Editing a nanobody against a bacterial PIN domain protein

A tyrosine on a helix of this bacterial PIN domain-containing protein sits where hydrophobic side chains meet acidic ones, and a nanobody is modelled against the surface around it. None of these designs was made or assayed: all structures and binding effects are predictions.

Target sequence: MSYLLDTCVISELTKQKPDGRVLKWFNQCEEDQMYISCLTIGELHYGIGILPESKKKNDLLVWFNDFQEVYKDATLPITDNICIRWGKERARRKHRGIHIPVIDGLIACTASEHNYILVTRNISDFANMTVQILNPWK

Starting nanobody: QVQLQESGGGLVQAGGSLRLSCAGSGRLSDFYAVAWFRQAPGKEREFVSSIRRRGDRTVYRDSVKGRFTIARDNAANAVYLQMNSLKPEDTAVYYCAAFRNFRGRPYWGQGTQVTVSS

In silico complex, binder last:
């Protein structure tokens, strides 16, 4: 059983006092079965980049650069097949008048392509997608 | 809390070899990965290599591929960096670090000096 962790899960796990339900779920999982999207790398860089210049910001950048290198083999790329899957899914949703942001859609398609469970707090963002979703806050 | 200690550094001629060791006060196999980083004077710290808990996955910086090999020995509770065909640009303080999964900051060792003379 493998999991694709959305950015909100990573952010929660790095807090001083993570939500107890999220932490309980995380501690039950095998470490080698957890993955992130390369899009999550981009979202984390954005989140750090908009912080005011400070020693804290610089320390976060150093930490995150180390994280990227060590976790490179657990960071999934956006492949041609994922893009095709997203194109088909987006067309299907157009017929139903349902919109999903491109980043969220690509992350969900990454999980579907690998047959991984998408772990996120934002269940409504993925409504009617063919992906298994787990919300560890519930 | 784990304490990490590097050893095996020293002075070596270009083309030579060194083997670095990283030992921990706790079981290194409990961590997601153990990695080697290095820092030359006046430069930013850079990633060198890492090995996953089970030893089945290794990552190398491009400039050391084919020359450096990371390995672990569970019986000795240690991780090694075998450095062959050393070049002057490999001169740096080498640090080992133990990474938990996606949580918390890594634990760092104190570093060991490697000096490669021309």
């Amino acid at each position: 059983m493998s999991y694709l962790l959305d950015t909100c899960v990573i952010s929660e796990l790095t807090k001083q006092k993570p939500d107890g339900r999220v932490l309980k779920w995380f501690n039950q999982c095998e470490e080698d079965q957890m993955y992130i999207s390369c899009l999550t790398i981009g979202e984390l860089h954005y989140g750090i980049g908009i912080l005011p210049e400070s020693k804290k910001k610089n320390d976060l950048l150093v930490w995150f650069n180390d994280f990227q290198e060590v976790y490179k083999d657990a960071t999934l790329p956006i492949t041609d097949n994922i893009c095709i899957r997203w194109g088909k899914e987006r067309a299907r949703r157009k017929h139903r008048g349902i919109h999903i942001p491109v980043i969220d859609g690509l992350i969900a398609c990454t999980a579907s392509e690998h047959n991984y469970i998408l772990v996120t707090r934002n269940i409504s963002d993925f409504a009617n997608m063919t992906v298994q979703i787990l919300n560890p806050w519930k | 809390q784990v304490q990490l200690q590097e050893s095996g550094g020293g002075l070596v001629q270009a083309g030579g070899s060194l083997r670095l060791s990283c030992a921990g006060s706790g079981r290194l196999s409990d961590f997601y990965a153990v990695a080697w980083f290095r820092q030359a004077p006046g430069k930013e710290r850079e990633f060198v290599s890492s090995i996953r808990r089970r030893g089945d996955r290794t990552v190398y910086r491009d400039s050391v591929k084919g020359r450096f090999t990371i390995a672990r020995d569970n019986a000795a509770n240690a991780v090694y960096l075998q450095m062959n065909s050393l070049k002057p640009e490999d001169t740096a303080v080498y640090y080992c670090a133990a990474f938990r999964n996606f949580r918390g900051r890594p634990y760092w060792g104190q570093g060991t000096q490697v000096t490669v003379s021309s």

Numbering is sequential along each chain and follows no antibody scheme. At the start, the binder's CDR1 and CDR3 loops meet that tyrosine, target Tyr71. CDR2 faces the target's Glu31, Asp32 and Asp73, while the framework rests against its Asp66, Glu69 and Val70.

The first mutant, R100K/P106L, leaves predicted affinity about unchanged and is not kept. In CDR3, Arg100 makes a backbone hydrogen bond to target Tyr71, whereas lysine only brushes target Glu31, and neighboring Asn101 loses its bond to the tyrosine too. Leu106 settles against target Asp66, where proline only grazed target Trp63, and binder Arg103 gains hydrogen bonds to the target backbone. Gains and losses may cancel.

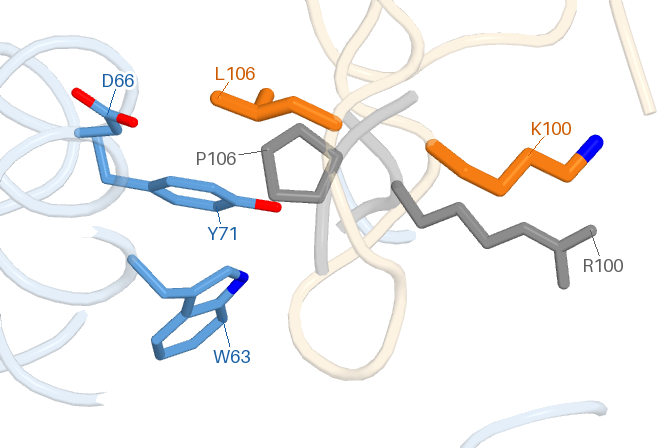
R100K/P106L near target Trp63, Asp66 and Tyr71, with old side chains gray, new ones orange and target residues blue. Throughout, dashed lines are the polar contacts of just the one model drawn; only those that persist from model to model count as bonds in the text.

R52F/F102Y is a far poorer predicted binder than the start, with no reliable placement on the target. The CDR2 edit removes Arg52's salt bridges to target Asp32 and Asp73. The CDR3 edit adds a hydroxyl to Phe102, which nestles among target Leu5, Ile10, Met34, Phe67 and Tyr71. Either losing the charge or burying a polar group could be responsible.

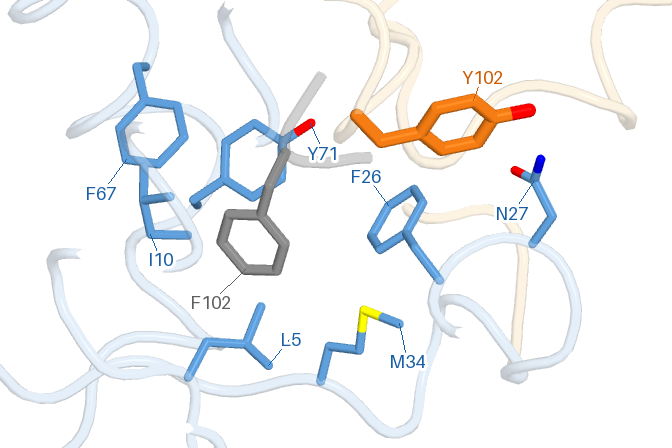
F102Y laid onto the earlier design's pose, among target Leu5, Ile10, Met34, Phe67 and Tyr71.

With A33W/R53S, predicted affinity falls. In CDR1, tryptophan covers target Val70 and Tyr71, where alanine made little contact, but binder Tyr32 comes off that tyrosine. In CDR2, Ser53 gives up the salt bridge to target Glu31, and Arg52 loses its own to target Asp32. The added packing apparently fails to repay these losses.

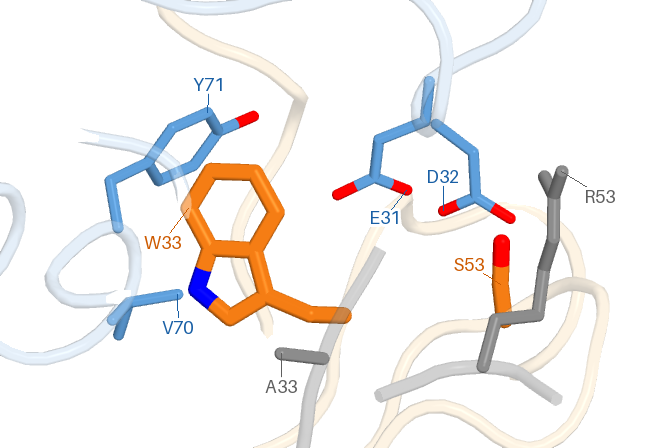
A33W/R53S beside target Glu31, Asp32, Val70 and Tyr71.

The CDR3 pair N101G/P106T is computed to be favorable and becomes the best design so far. Glycine sheds asparagine's packing against target Phe26 and Glu31 but keeps the backbone hydrogen bond to target Tyr71. Threonine, like proline, only skims target Trp63. Binder Arg103 now reaches the target's Phe26 and Lys15 backbone, suggesting that a freer loop settles better, although neither edit can be credited alone.

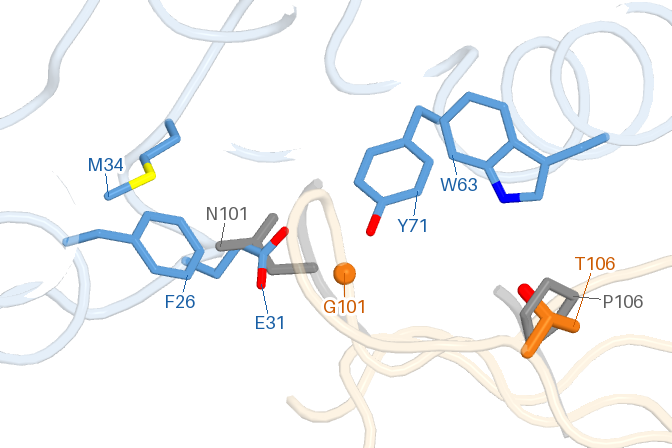
N101G/P106T with target Phe26, Glu31, Trp63 and Tyr71.

Built on this new design, V59W/R103M lowers predicted affinity. In CDR2, Val59 touches target Lys72 and Asp73, and tryptophan retains only the aspartate. In CDR3, Met103 still lies against target Leu13, Leu23 and Phe26, but lacks arginine's contact with target Pro18 and its hydrogen bond to the target Lys15 backbone. Either edit may carry the cost.

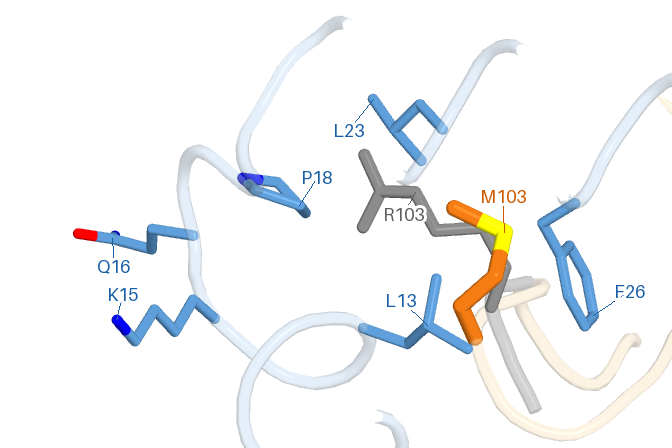
R103M among target Leu13, Lys15, Pro18, Leu23 and Phe26.

F102T on its own is computed to be strongly unfavorable. In the best design so far, the ring fills a target pocket lined by Leu5, Ile10, Phe26, Met34, Ile36, Phe67 and Tyr71. Small, polar threonine hardly reaches the walls, and the backbone hydrogen bonds from binder positions 101 and 102 disappear. The ring probably both buries hydrophobic surface and anchors the loop.

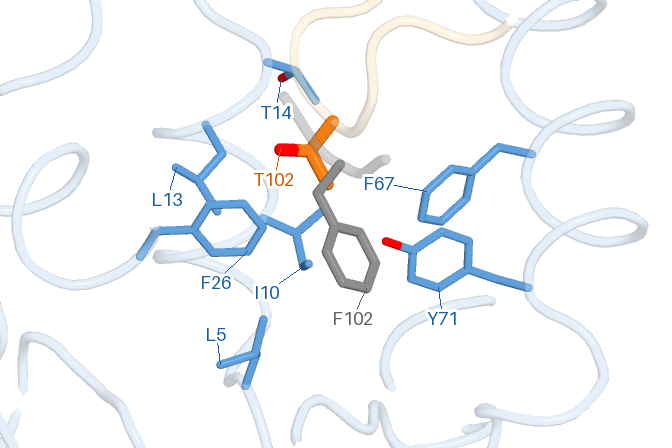
F102T surrounded by target Leu5, Ile10, Phe26, Phe67 and Tyr71.

A33S/R52K gives a poorer predicted binder. Ser33 is as marginal against target Val70 as alanine is. Lys52 preserves the salt bridge to target Asp73 and even adds a hydrogen bond to the backbone of target Val70. These contacts do not explain the decline.

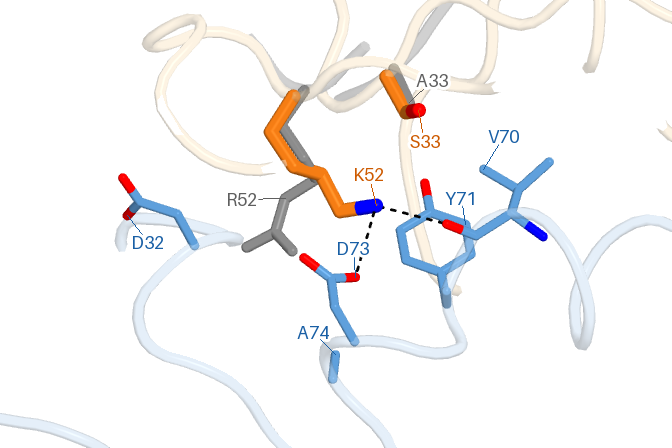
A33S/R52K near target Asp32, Val70, Tyr71 and Asp73.

When R103L is tried alone, predicted affinity falls. Leucine keeps contact with target Leu13 and Phe26, loses target Pro18 and Leu23, and has no side-chain donor for the target Lys15 backbone. Together with the methionine mutant, this suggests that the site suits arginine's long reach and polar tip better than a purely hydrophobic group.

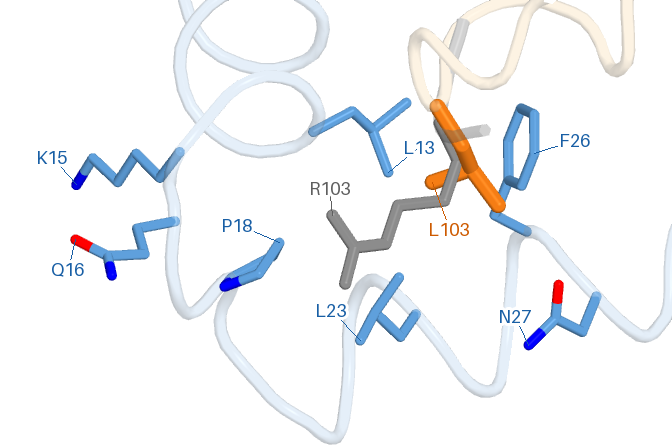
R103L among target Leu13, Lys15, Pro18, Leu23 and Phe26.

The CDR2 edit R54N makes little difference to predicted binding and is set aside. Arginine leans on target Asp32 and forms a salt bridge with it, while asparagine scarcely reaches it. That bridge seems to be worth little, perhaps because water competes for both charges.

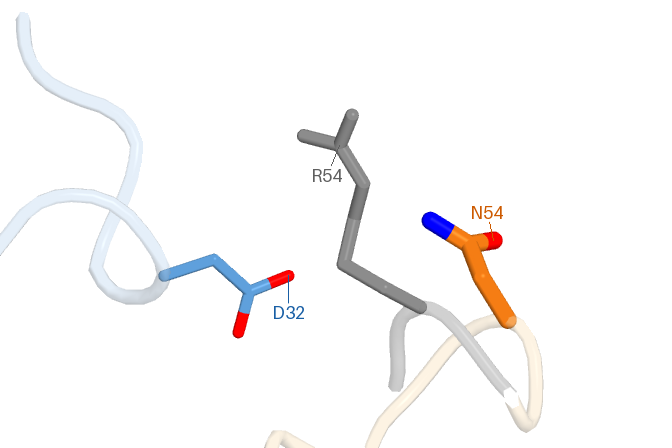
R54N next to target Asp32.

With A35M, at the end of CDR1, predicted affinity falls sharply. Alanine just grazes target Val70. Methionine packs against it, but the binder's framework residues Phe37 and Phe47 lose their hold on the same valine. The longer side chain likely acts as a wedge, making one contact at the expense of its neighbors.

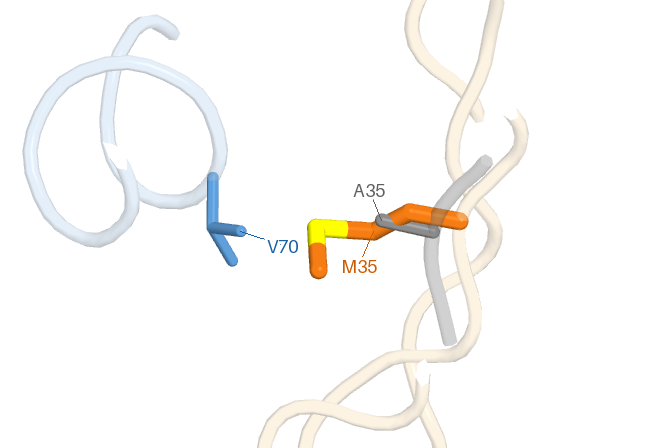
A35M facing target Val70.

F99L/T106P in CDR3 yields a much poorer predicted binder. Phe99 spans target Asp66 and Val70, whereas leucine reaches only the valine. The restored Pro106 has no lasting contact, and binder Arg103 lets go of target Lys15 and Pro18. A smaller packing surface, a stiffer loop or both could be at fault.

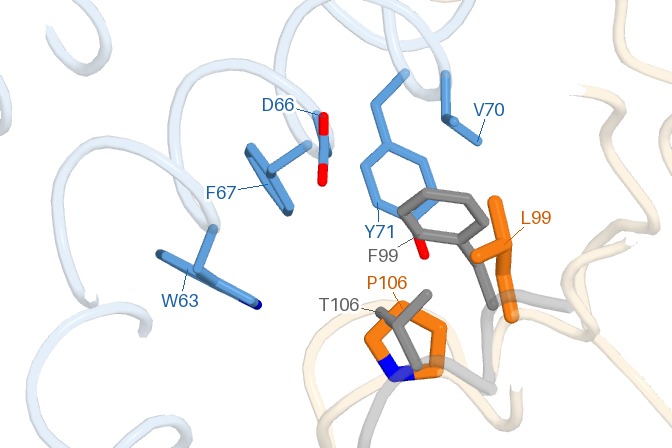
F99L/T106P with target Trp63, Asp66, Phe67 and Val70.

A35K/F102W is computed to be highly unfavorable, and no dependable complex emerges. Lysine brings a long, charged side chain to the narrow space beside target Val70, while tryptophan may be too large for the pocket that holds binder Phe102. Their effects cannot be separated.

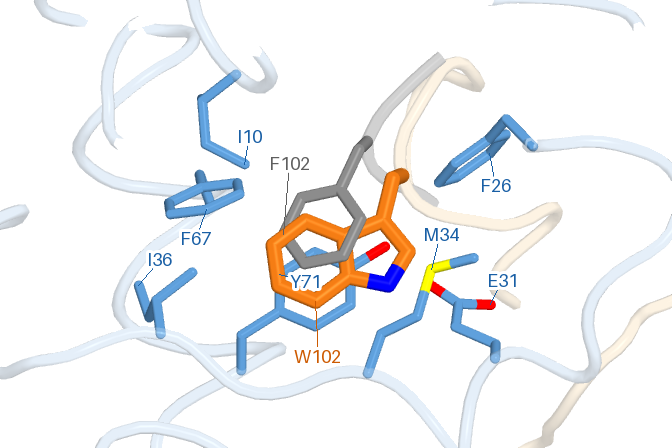
F102W with target Ile10, Phe26, Met34, Ile36, Phe67 and Tyr71.

A35L brings a steep fall in predicted affinity. Leucine gains packing on target Val70, but binder Phe37 and Phe47 both lose it, and Phe37 also leaves target Asp66. Since leucine is a good chemical match for valine, size is the likely problem, which fits the methionine and lysine mutants as well.

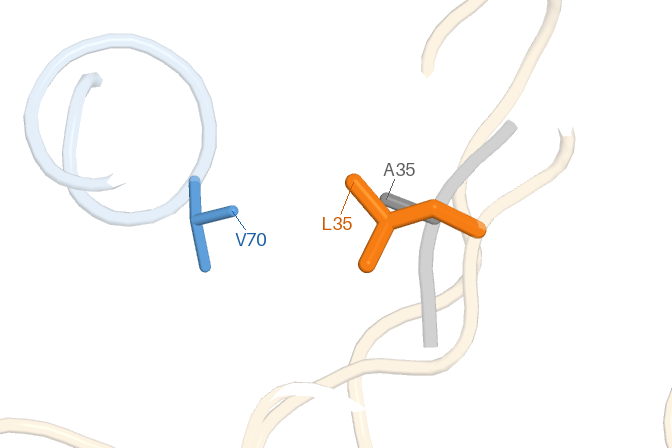
A35L facing target Val70.

With G104P in CDR3, predicted affinity rises, and this mutant becomes the best design so far. Glycine has no persistent partner, but proline fits against target Thr14, Leu60 and Trp63. Elsewhere, binder Ser50 gains a hydrogen bond to the target Val70 backbone, while binder Phe102 releases target Glu31. Proline plausibly fills unused space while steadying the loop.

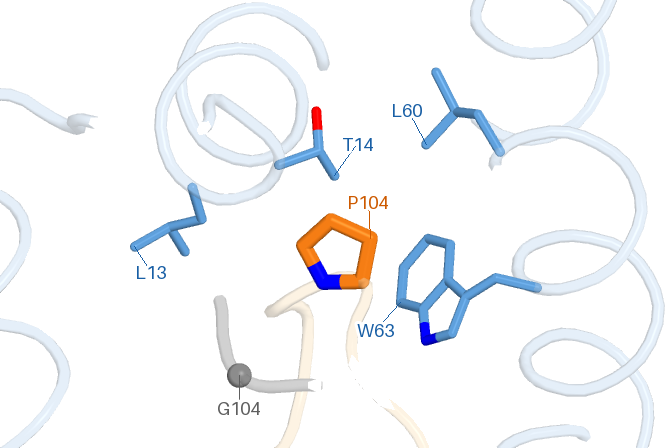
G104P near target Leu13, Thr14, Leu60 and Trp63, with the old binder laid onto the new pose.

Added to that design, Y32S/R54S makes a better predicted binder and is kept. In CDR1, Tyr32 rests on target Glu31 and Tyr71, whereas serine hydrogen bonds to both. In CDR2, Arg54 by now pairs with target Glu30, and serine trades that salt bridge for backbone and side-chain hydrogen bonds to target Asp32. Short polar groups may fit this acidic edge more closely, though each edit's share is unknown.

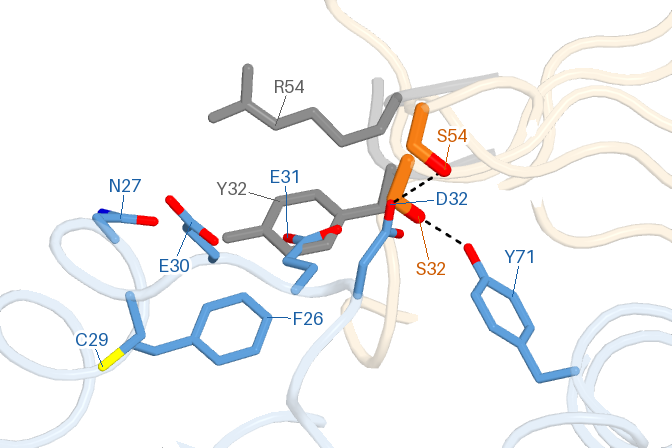
Y32S/R54S beside target Glu30, Glu31, Asp32 and Tyr71.

The best design overall carries Y32S/R54S/N101G/G104P/P106T and is a far better predicted binder than the start, with a confidently modelled interface.

Final nanobody: QVQLQESGGGLVQAGGSLRLSCAGSGRLSDFSAVAWFRQAPGKEREFVSSIRRSGDRTVYRDSVKGRFTIARDNAANAVYLQMNSLKPEDTAVYYCAAFRGFRPRTYWGQGTQVTVSS

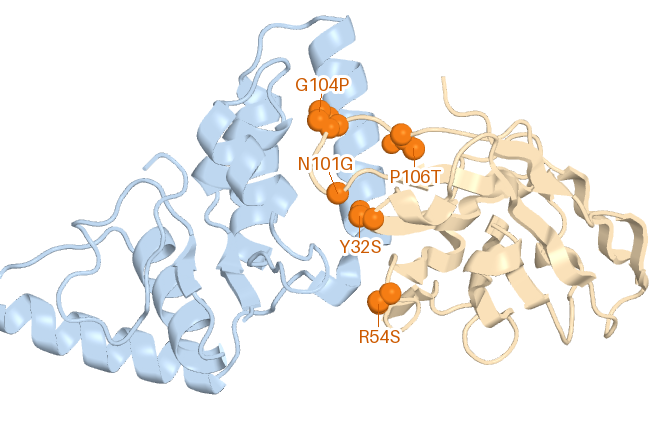
The whole final complex, with the target pale blue, the binder pale orange and side chains that differ from the start as orange spheres.

The predictions favor a binder anchored by CDR3. Phe102 fills the target's hydrophobic pocket, Arg103 hydrogen bonds to the backbone of target Leu13 and Lys15, and Pro104 lies against target Thr14 and Trp63. Gly101 and Thr106 are favored as a pair. Along the target helix bearing Asp66 and Val70, the binder's Phe37, Phe47 and Phe99 supply aromatic packing and its Arg45 a salt bridge, with small alanines at 33 and 35 apparently leaving them room. At the acidic edge, the favored binder combines serines at 32 and 54 with Arg52 and Arg57, which both pair with target Asp73.

The predictions argue most clearly against bulk at binder position 35, a small polar residue at 102 and a purely hydrophobic side chain at 103. Larger rings at 102 and replacements for Ala33, Arg52 or Phe99 also look risky, though that evidence comes only from paired edits. A new contact on this target should be weighed against the ones it displaces.